Substitutions in a nanobody against a DUF1858 protein

The target was a DUF1858 domain-containing protein from the bacterial candidate phyla, possibly a single domain of it: MEKISKDMHVEAVLTEYPGLTKVFIELGLPCLVCGQSYWGTIADLAEKHHVNVDTLIDKLNEELRKVNEKL

The starting nanobody, numbered sequentially like the target, was: QVQLVESGGGLVQAGGSLRLSCAASGFTSNIYSMRWYRQAPGKEREWVAAIYSKGGNTYYADSVKGRFTISRDNAKNTVYLQMNSLKPEDTAVYYCNVLTIRSLKSPEQYWGQGTQVTVSA

Here is the predicted structure of the unmutated complex.
């Protein structure tokens, strides 16, 4: 299973893994379906919004593992 | 070759309804998202609605929630935007957009030509 990395595009990740939108919503980060358009990488998003990118990546991958472990 | 064909735009009185269609072809993947955007004169293009192929989830901008419905017909690869309770503020060129994934680092976008929606007071 491919892990989420900071150079991945936000909207591509959400298209592949729609269940990850909850992470963006919980952290108050913009994404298209969160109600605020954003076009860029996870790293760019984290920097712009003063969120630690490693923390964001850890949360995304934790959520992804939960989905995979249920299978 | 991905192609997007839009239809359904026009002139309508406030309070009226229109149904936009976007027929998509040339996809090789079942994993994509389809979106509607709009651009009013003198304004930046803004997102309106999206539907994800995986899971079928739908999402809306706050300005259209409860009035617009995005849906798709998987057999025809067609996405619809049902627009009800239209307001003059909804006047814009509406664009269909498809995002496909070749790589999570390099999404591909495709745009339709746009269809004009004009809502008279």
């Amino acid at each position: 299973m491919e892990k989420i990395s900071k150079d991945m595009h936000v909207e591509a990740v959400l298209t592949e893994y729609p269940g990850l939108t909850k992470v963006f919503i919980e952290l108050g980060l913009p994404c298209l379906v969160c109600g605020q358009s954003y076009w860029g990488t996870i790293a760019d998003l984290a920097e712009k919004h003063h969120v630690n990118v490693d923390t964001l990546i850890d949360k995304l991958n934790e959520e992804l593992r939960k989905v995979n472990e249920k299978l | 070759q991905v192609q997007l064909v839009e239809s359904g735009g026009g002139l309508v009185q406030a309070g009226g309804s229109l149904r936009l269609s976007c027929a998509a072809s040339g996809f090789t993947s079942n994993i994509y998202s389809m979106r509607w955007y709009r651009q009013a004169p003198g304004k930046e293009r803004e997102w309106v609605a999206a539907i994800y192929s995986k899971g079928g989830n739908t999402y809306y901008a706050d300005s259209v929630k409860g009035r617009f419905t995005i849906s798709r017909d998987n057999a025809k690869n067609t996405v619809y935007l049902q627009m009800n309770s239209l307001k003059p503020e909804d006047t814009a060129v509406y664009y269909c957009n498809v995002l496909t994934i070749r790589s999570l680092k390099s999404p591909e976008q495709y745009w339709g030509q746009g269809t004009q929606v004009t809502v008279s007071a």

All structures and binding outcomes here were predicted by computation, and none was measured.

The first step changed binder Lys54 to Arg and Leu99 to Phe. Lys54, in CDR2, formed a salt bridge and backbone hydrogen bond with target Glu16, while Leu99, in CDR3, touched target Glu11, Thr15 and Trp39. Here is what the pair did: it lowered predicted affinity. No reliable complex emerged, so either larger side chain could have been responsible. The starting design remained the incumbent, the best so far.

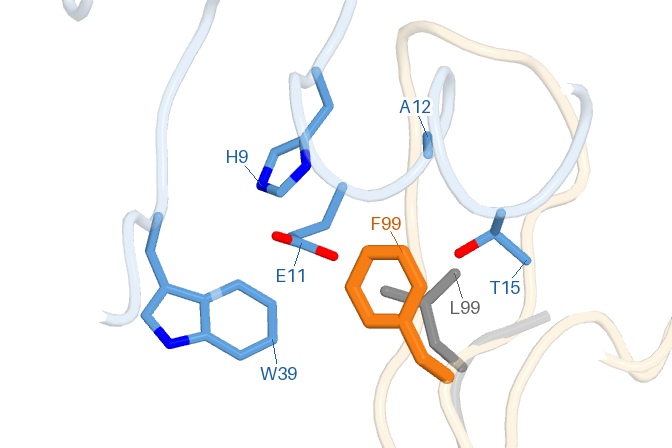
Leu99 to Phe near target Glu11, Thr15 and Trp39, with the old side chain gray, the new one orange and target residues blue. In every panel, a dashed line is a polar contact in that particular model; the text follows the consensus of the predictions, so the two can differ.

Next came Ser33 to Asp in CDR1 and Pro107 to Val in CDR3. The serine hydrogen-bonded to target Thr15, and the proline rested against target His9, Ala12 and Trp39. For this variant, the computed strength of binding shrank. Its placement was uncertain, though an added charge near the target's acidic helix may have hurt.

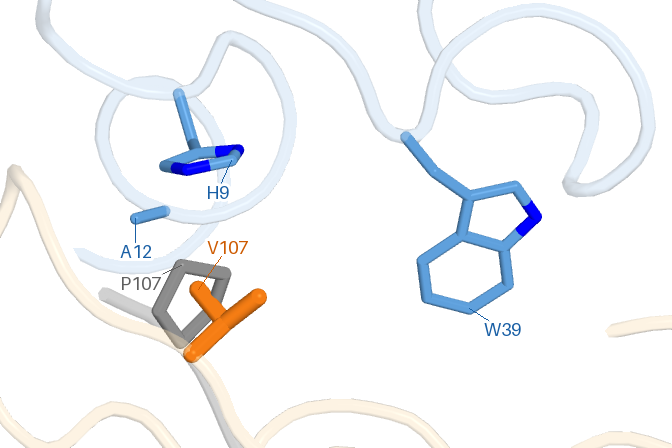
Pro107 to Val beside target His9, Ala12 and Trp39.

The third step made Ile101 to Pro and Lys105 to Tyr, both in CDR3. Ile101 touched target Ala12, Thr15 and Glu16, while Lys105 lay along target Met8 and formed a salt bridge with Asp7. Taken together, the substitutions appeared to favor modelled binding, and both entered the incumbent. Pro101 kept Ala12 and Thr15, and Tyr105 covered Asp7 and Met8 without the salt bridge. Proline may have stiffened the loop and tyrosine supplied a broader surface, but their contributions could not be separated.

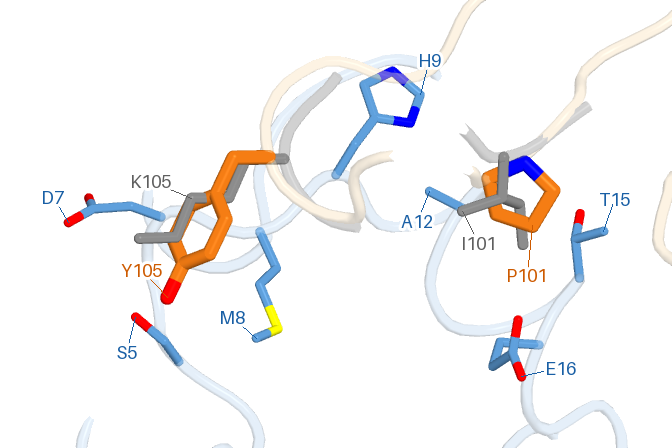
Lys105 to Tyr and Ile101 to Pro, with target Asp7, Met8, Ala12, Thr15 and Glu16.

Pro101 to Trp then replaced the small ring sitting on target Ala12 and Thr15. Under this substitution, the predicted interface became much weaker. No dependable pose was found, suggesting that the indole was too bulky or that the loop needed proline's constraint.

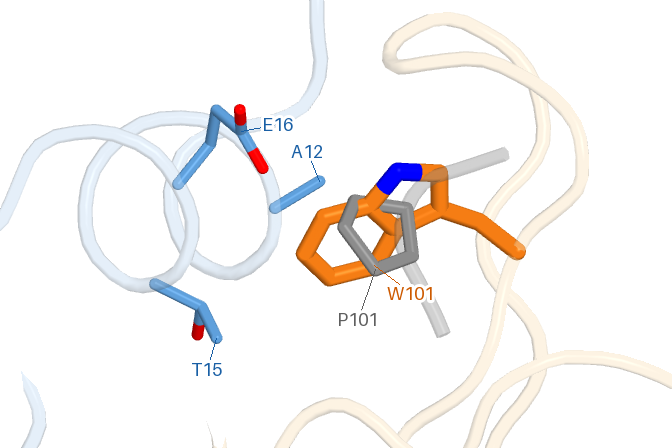
Pro101 to Trp near target Ala12, Thr15 and Glu16.

Gln109 to Val altered a CDR3 residue lying against target Trp39. This left the binder's expected affinity about unchanged, and the incumbent stood. Valine still met Trp39, as did binder Asn97 now, so the glutamine's amide was probably dispensable.

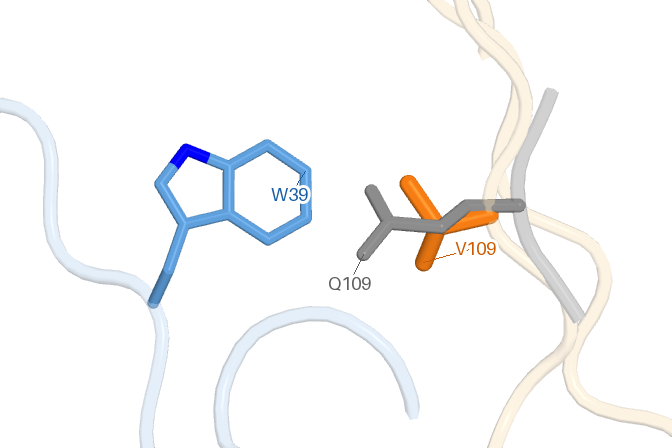
Gln109 to Val beside target Trp39.

The sixth step paired Asn57 to Tyr with Leu99 to Asp. Asn57, in CDR2, only grazed target Pro18, whereas Leu99 touched target Glu11, Thr15 and Trp39. For this variant, predicted binding strength fell. Tyr57 settled onto Pro18, but Asp99 left Thr15 and Trp39 and placed its negative charge near Glu11. Repulsion and lost hydrophobic contact plausibly outweighed the gains.

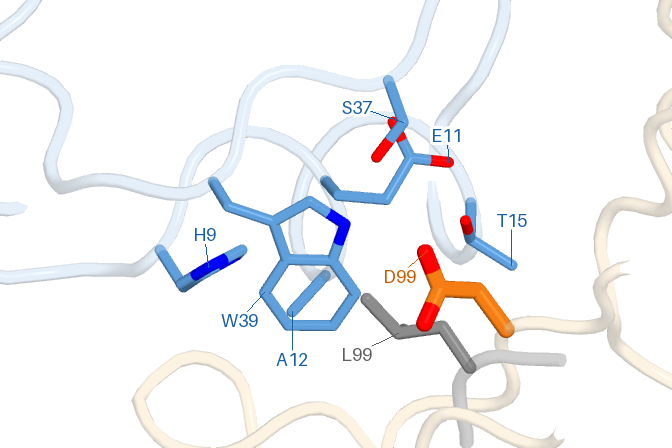
Leu99 to Asp near target Glu11, Thr15 and Trp39.

Tyr32 to Asp and Asn57 to Arg involved residues at the margin, Tyr32 of CDR1 brushing target Thr15 and Asn57 brushing target Pro18. As a pair, they appeared to disfavor modelled binding strongly. Each new residue made closer contact with its partner, yet binder Ser33 lost its hydrogen bond to Thr15, Ile31 left target Glu16 and Tyr52 left Pro18. The substitutions may have unsettled the neighboring loops.

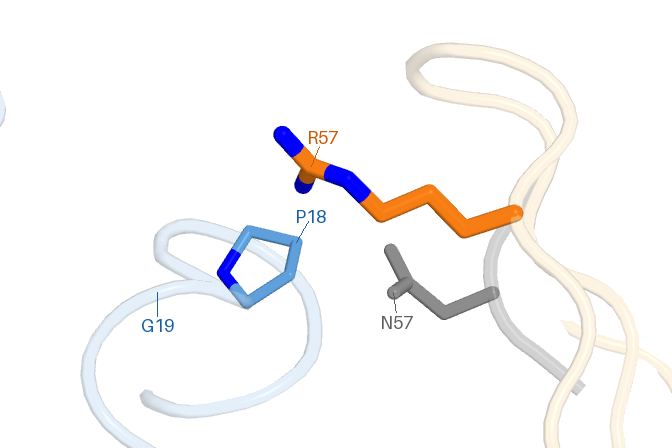
Asn57 to Arg near target Pro18 and Gly19.

The eighth step made Tyr52 to Leu and Pro107 to Tyr. Tyr52, in CDR2, lay on target Leu14 and Pro18, and Pro107 on target His9 and Ala12. Under these substitutions, the computed interface became far weaker. The binder could not be placed reliably. Losing an aromatic face at 52 or crowding the target at 107 could each explain this.

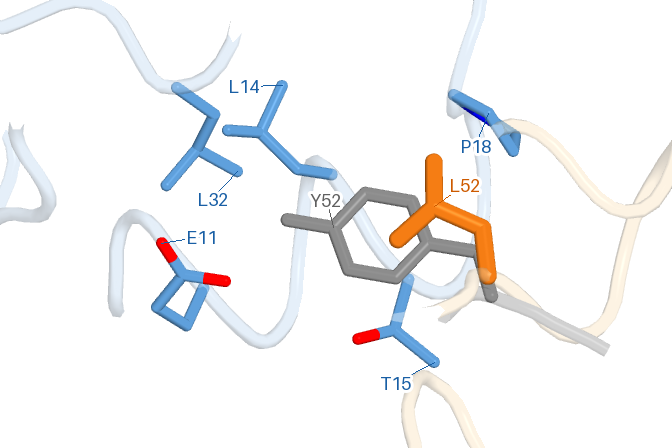
Tyr52 to Leu, laid onto the earlier design's pose, with target Leu14, Thr15 and Pro18.

Tyr32 to Gln came alone, at the position that only skimmed target Thr15. Here is what it did: it lowered predicted affinity sharply. Glutamine skimmed Thr15 just as tyrosine had, so the contacts did not explain the loss. The ring may instead have supported the shape of the binder's own loops.

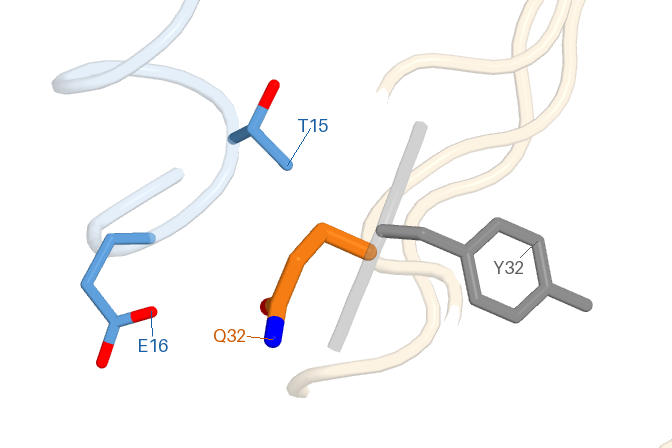
Tyr32 to Gln near target Thr15 and Glu16.

Tyr52 to Phe and Tyr105 to Asp followed. The first tyrosine touched target Leu14 and Pro18, the second target Asp7 and Met8. For this variant, the expected strength of binding shrank greatly, and no convincing complex formed. Asp105 would have brought like charge toward Asp7 while uncovering Met8, although the missing hydroxyl at 52 might also have mattered.

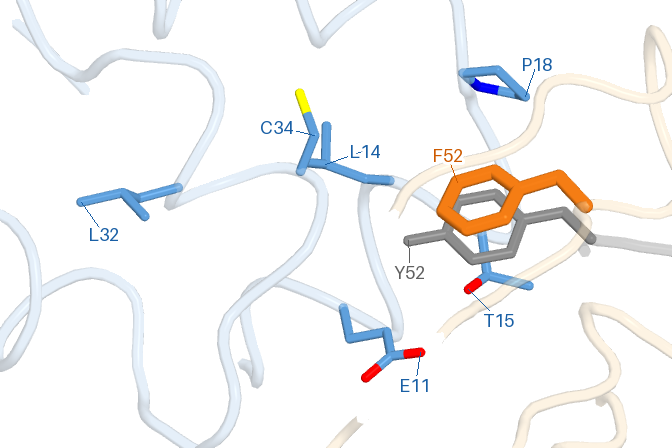
Tyr52 to Phe among target Leu14, Thr15, Pro18 and Leu32.

The eleventh step combined Ile31 to Tyr with Lys54 to Arg. Ile31, in CDR1, touched target Thr15 and Glu16, and Lys54 held Glu16 and leaned on target Pro18. Together they appeared to disfavor predicted binding. Arg54 reproduced the lysine's interactions, while Tyr31 kept Glu16 but lost Thr15. That suggested a poorer fit at 31, though arginine had now featured in two weaker variants.

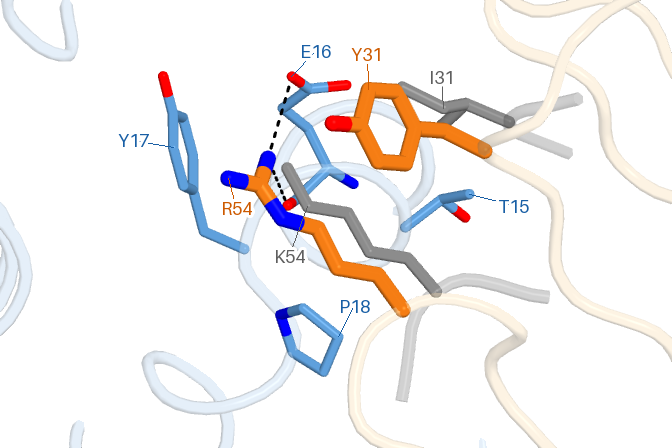
Lys54 to Arg and Ile31 to Tyr, with target Thr15, Glu16 and Pro18.

Next were binder Tyr32 to Leu, at the edge of target Thr15, and Pro101 to Asn, against target Ala12 and Thr15. Under this pair, the modelled interface became much weaker and had no trustworthy pose. Both positions had already suffered from single substitutions, so losing either ring could have sufficed.

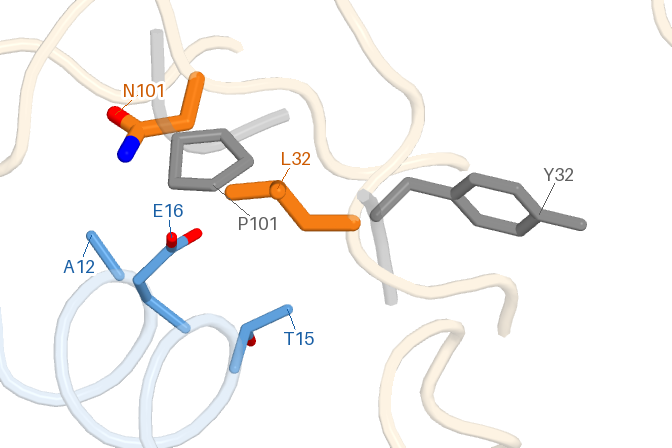
Pro101 to Asn and Tyr32 to Leu near target Ala12, Thr15 and Glu16.

The thirteenth step made Ser33 to Thr and Pro107 to Ala. Ser33 touched and hydrogen-bonded to target Thr15, and Pro107 sat on target His9 and Ala12. These substitutions raised the binder's predicted affinity, and both joined the incumbent. Thr33 preserved the hydrogen bond, while Ala107 met target Trp39 instead. Binder Trp47, Tyr59 and Leu104 gained target Cys34, Thr21 and Val13 respectively, although Trp47 left target Leu32 and Leu99 left Thr15. The binder seemed to have reseated itself, through either substitution or both.

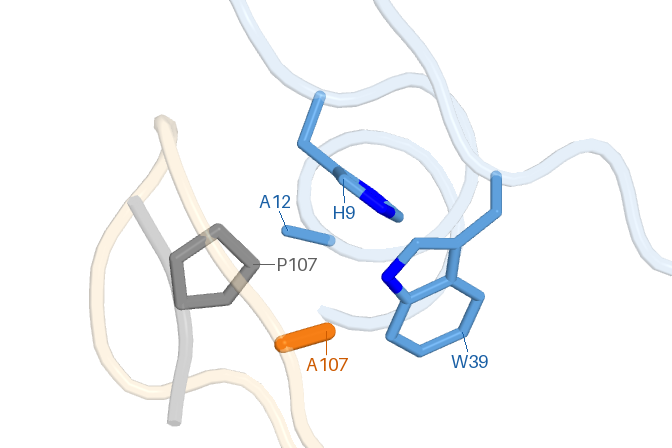
Pro107 to Ala with target His9, Ala12 and Trp39.

Leu99 to Glu came with Ser103 to Gly, also in CDR3. Leu99 touched target Glu11 and Trp39, and Ser103 scarcely reached target Ala12. For this variant, computed binding strength declined. Gly103 remained peripheral, while Glu99 hydrogen-bonded to target Ser37 and Trp39 but lay close to Glu11. As with aspartate, charge repulsion was a likely cost, and glycine may also have loosened the loop.

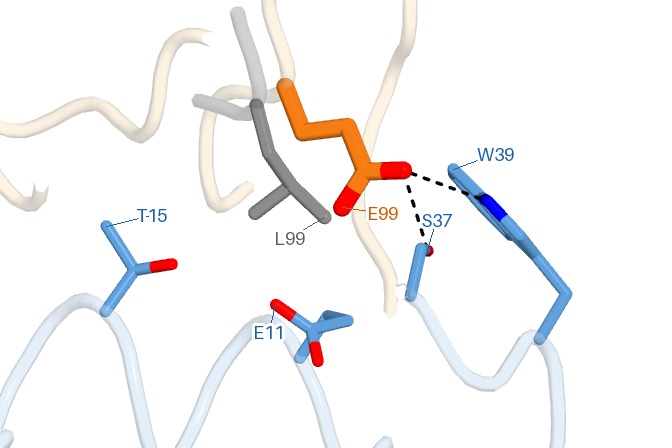
Leu99 to Glu near target Glu11, Ser37 and Trp39.

Thr33 to Gln and Tyr105 to Gly replaced the hydrogen-bond partner of target Thr15 and the ring covering target Asp7 and Met8. Taken jointly, they appeared to disfavor predicted binding severely. The pose was unresolved, but glutamine may have been too long for the site, and glycine offered no side chain to Met8.

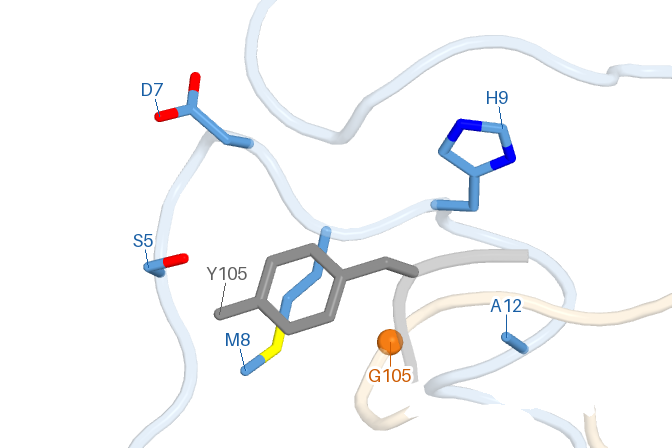
Tyr105 to Gly beside target Asp7 and Met8.

The sixteenth step made Arg35 to Tyr and Tyr59 to Asn. Arg35, in CDR1, had begun in a salt bridge with target Glu11 but now only grazed Glu11, Gly35 and Ser37. Tyr59, in CDR2, rested on target Thr21 and Val33. Under these substitutions, the expected interface became far weaker, with no settled arrangement. Uncovering Val33 or forcing in a rigid ring at 35 were both plausible causes.

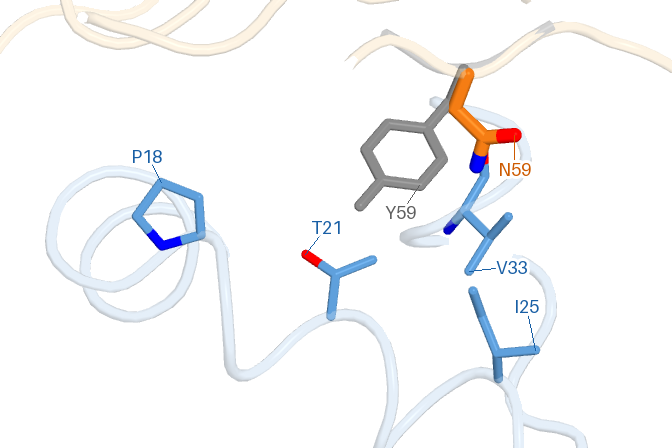
Tyr59 to Asn, laid onto the earlier design's pose, with target Thr21, Ile25 and Val33.

Arg35 to Tyr was then paired with Pro101 to Phe, replacing the loosely engaged arginine and a proline touching target Ala12, Thr15 and Glu16. Here is what the combination did: it greatly lowered modelled affinity. Tyr35 hydrogen-bonded to target Glu11 and touched target Leu32, and Phe101 reached Glu11. However, Phe101 and binder Ile31 lost Glu16, Lys54 lost its hydrogen bond to that residue's backbone, and Tyr59 left target Thr21. The two rings may have pushed the binder out of register.

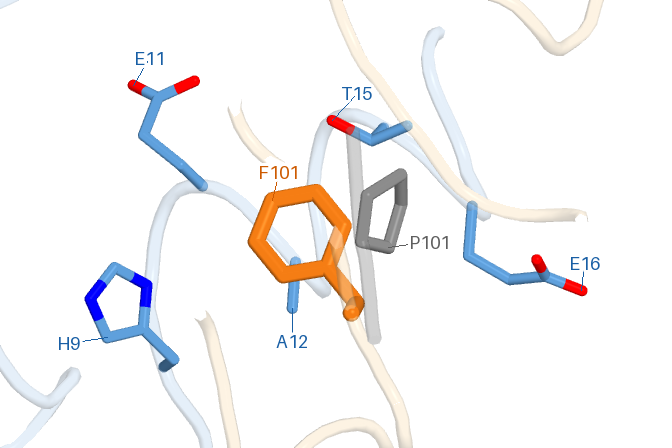
Pro101 to Phe near target Glu11, Ala12, Thr15 and Glu16.

Asn30 to Ser changed a CDR1 residue with no consistent target contact. For this variant, predicted binding strength persisted at about the same level, and the incumbent was kept. Serine also stayed clear of the target, which probably explained the indifference.

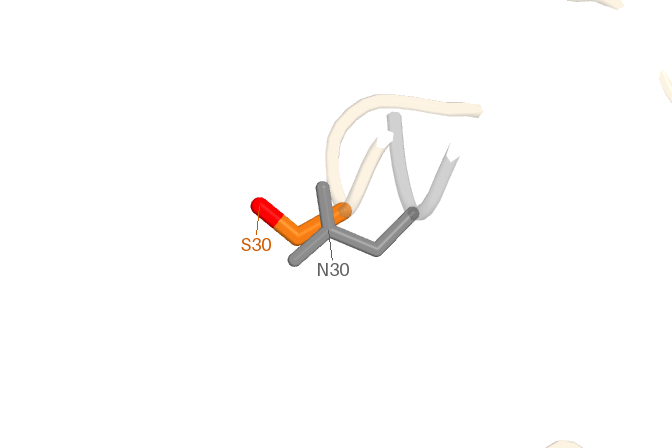
Asn30 to Ser, with no target residue close enough to be drawn.

Arg35 to Leu replaced the arginine hovering near target Glu11, Gly35 and Ser37. Taken on its own, it appeared to favor computed binding, and it entered the incumbent. Leu35 nestled against target Leu32, which binder Leu99 now touched too. A compact hydrophobic side chain probably served better than a charge without a firm partner, while avoiding the bulk of tyrosine.

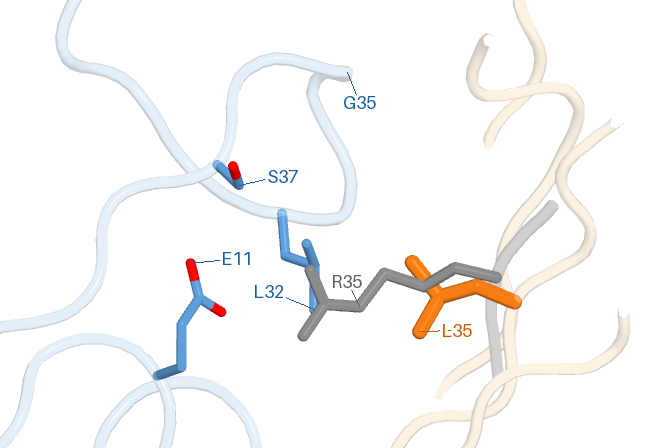
Arg35 to Leu with target Glu11, Leu32, Gly35 and Ser37.

The best design overall carried Ser33 to Thr, Arg35 to Leu, Ile101 to Pro, Lys105 to Tyr and Pro107 to Ala. It was predicted to bind far better than the start, with moderate confidence in its interface. Its sequence was: QVQLVESGGGLVQAGGSLRLSCAASGFTSNIYTMLWYRQAPGKEREWVAAIYSKGGNTYYADSVKGRFTISRDNAKNTVYLQMNSLKPEDTAVYYCNVLTPRSLYSAEQYWGQGTQVTVSA

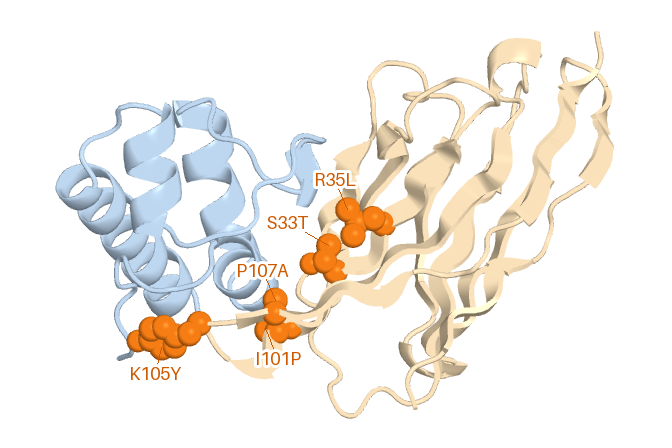
The whole final complex, with the target pale blue, the binder pale orange and side chains that differ from the start as orange spheres.

The predictions favored a close fit along the target helix from Glu11 to Glu16. On the binder, that meant a small hydroxyl residue at 33 to hydrogen-bond with Thr15, isoleucine at 31, proline at 101, and lysine at 54 to pair with Glu16. Binder Leu104, never varied, lay among target Met8, Val13 and Tyr17 and made a backbone hydrogen bond with His9.

Around this helix, the predictions favored uncharged contact: binder leucines at 35 and 99 against target Leu32, tyrosines at 52 and 59 over target Pro18, Thr21 and Val33, tyrosine at 105 over target Met8, and alanine at 107 beside target Trp39. Binder Tyr32 was worth keeping despite its slight contact, whereas positions 30 and 109 tolerated the substitutions tried. The predictions argued against acidic residues at 33, 99 and 105 and large aromatic rings at 35, 101 and 107, although most of those warnings rested on paired substitutions.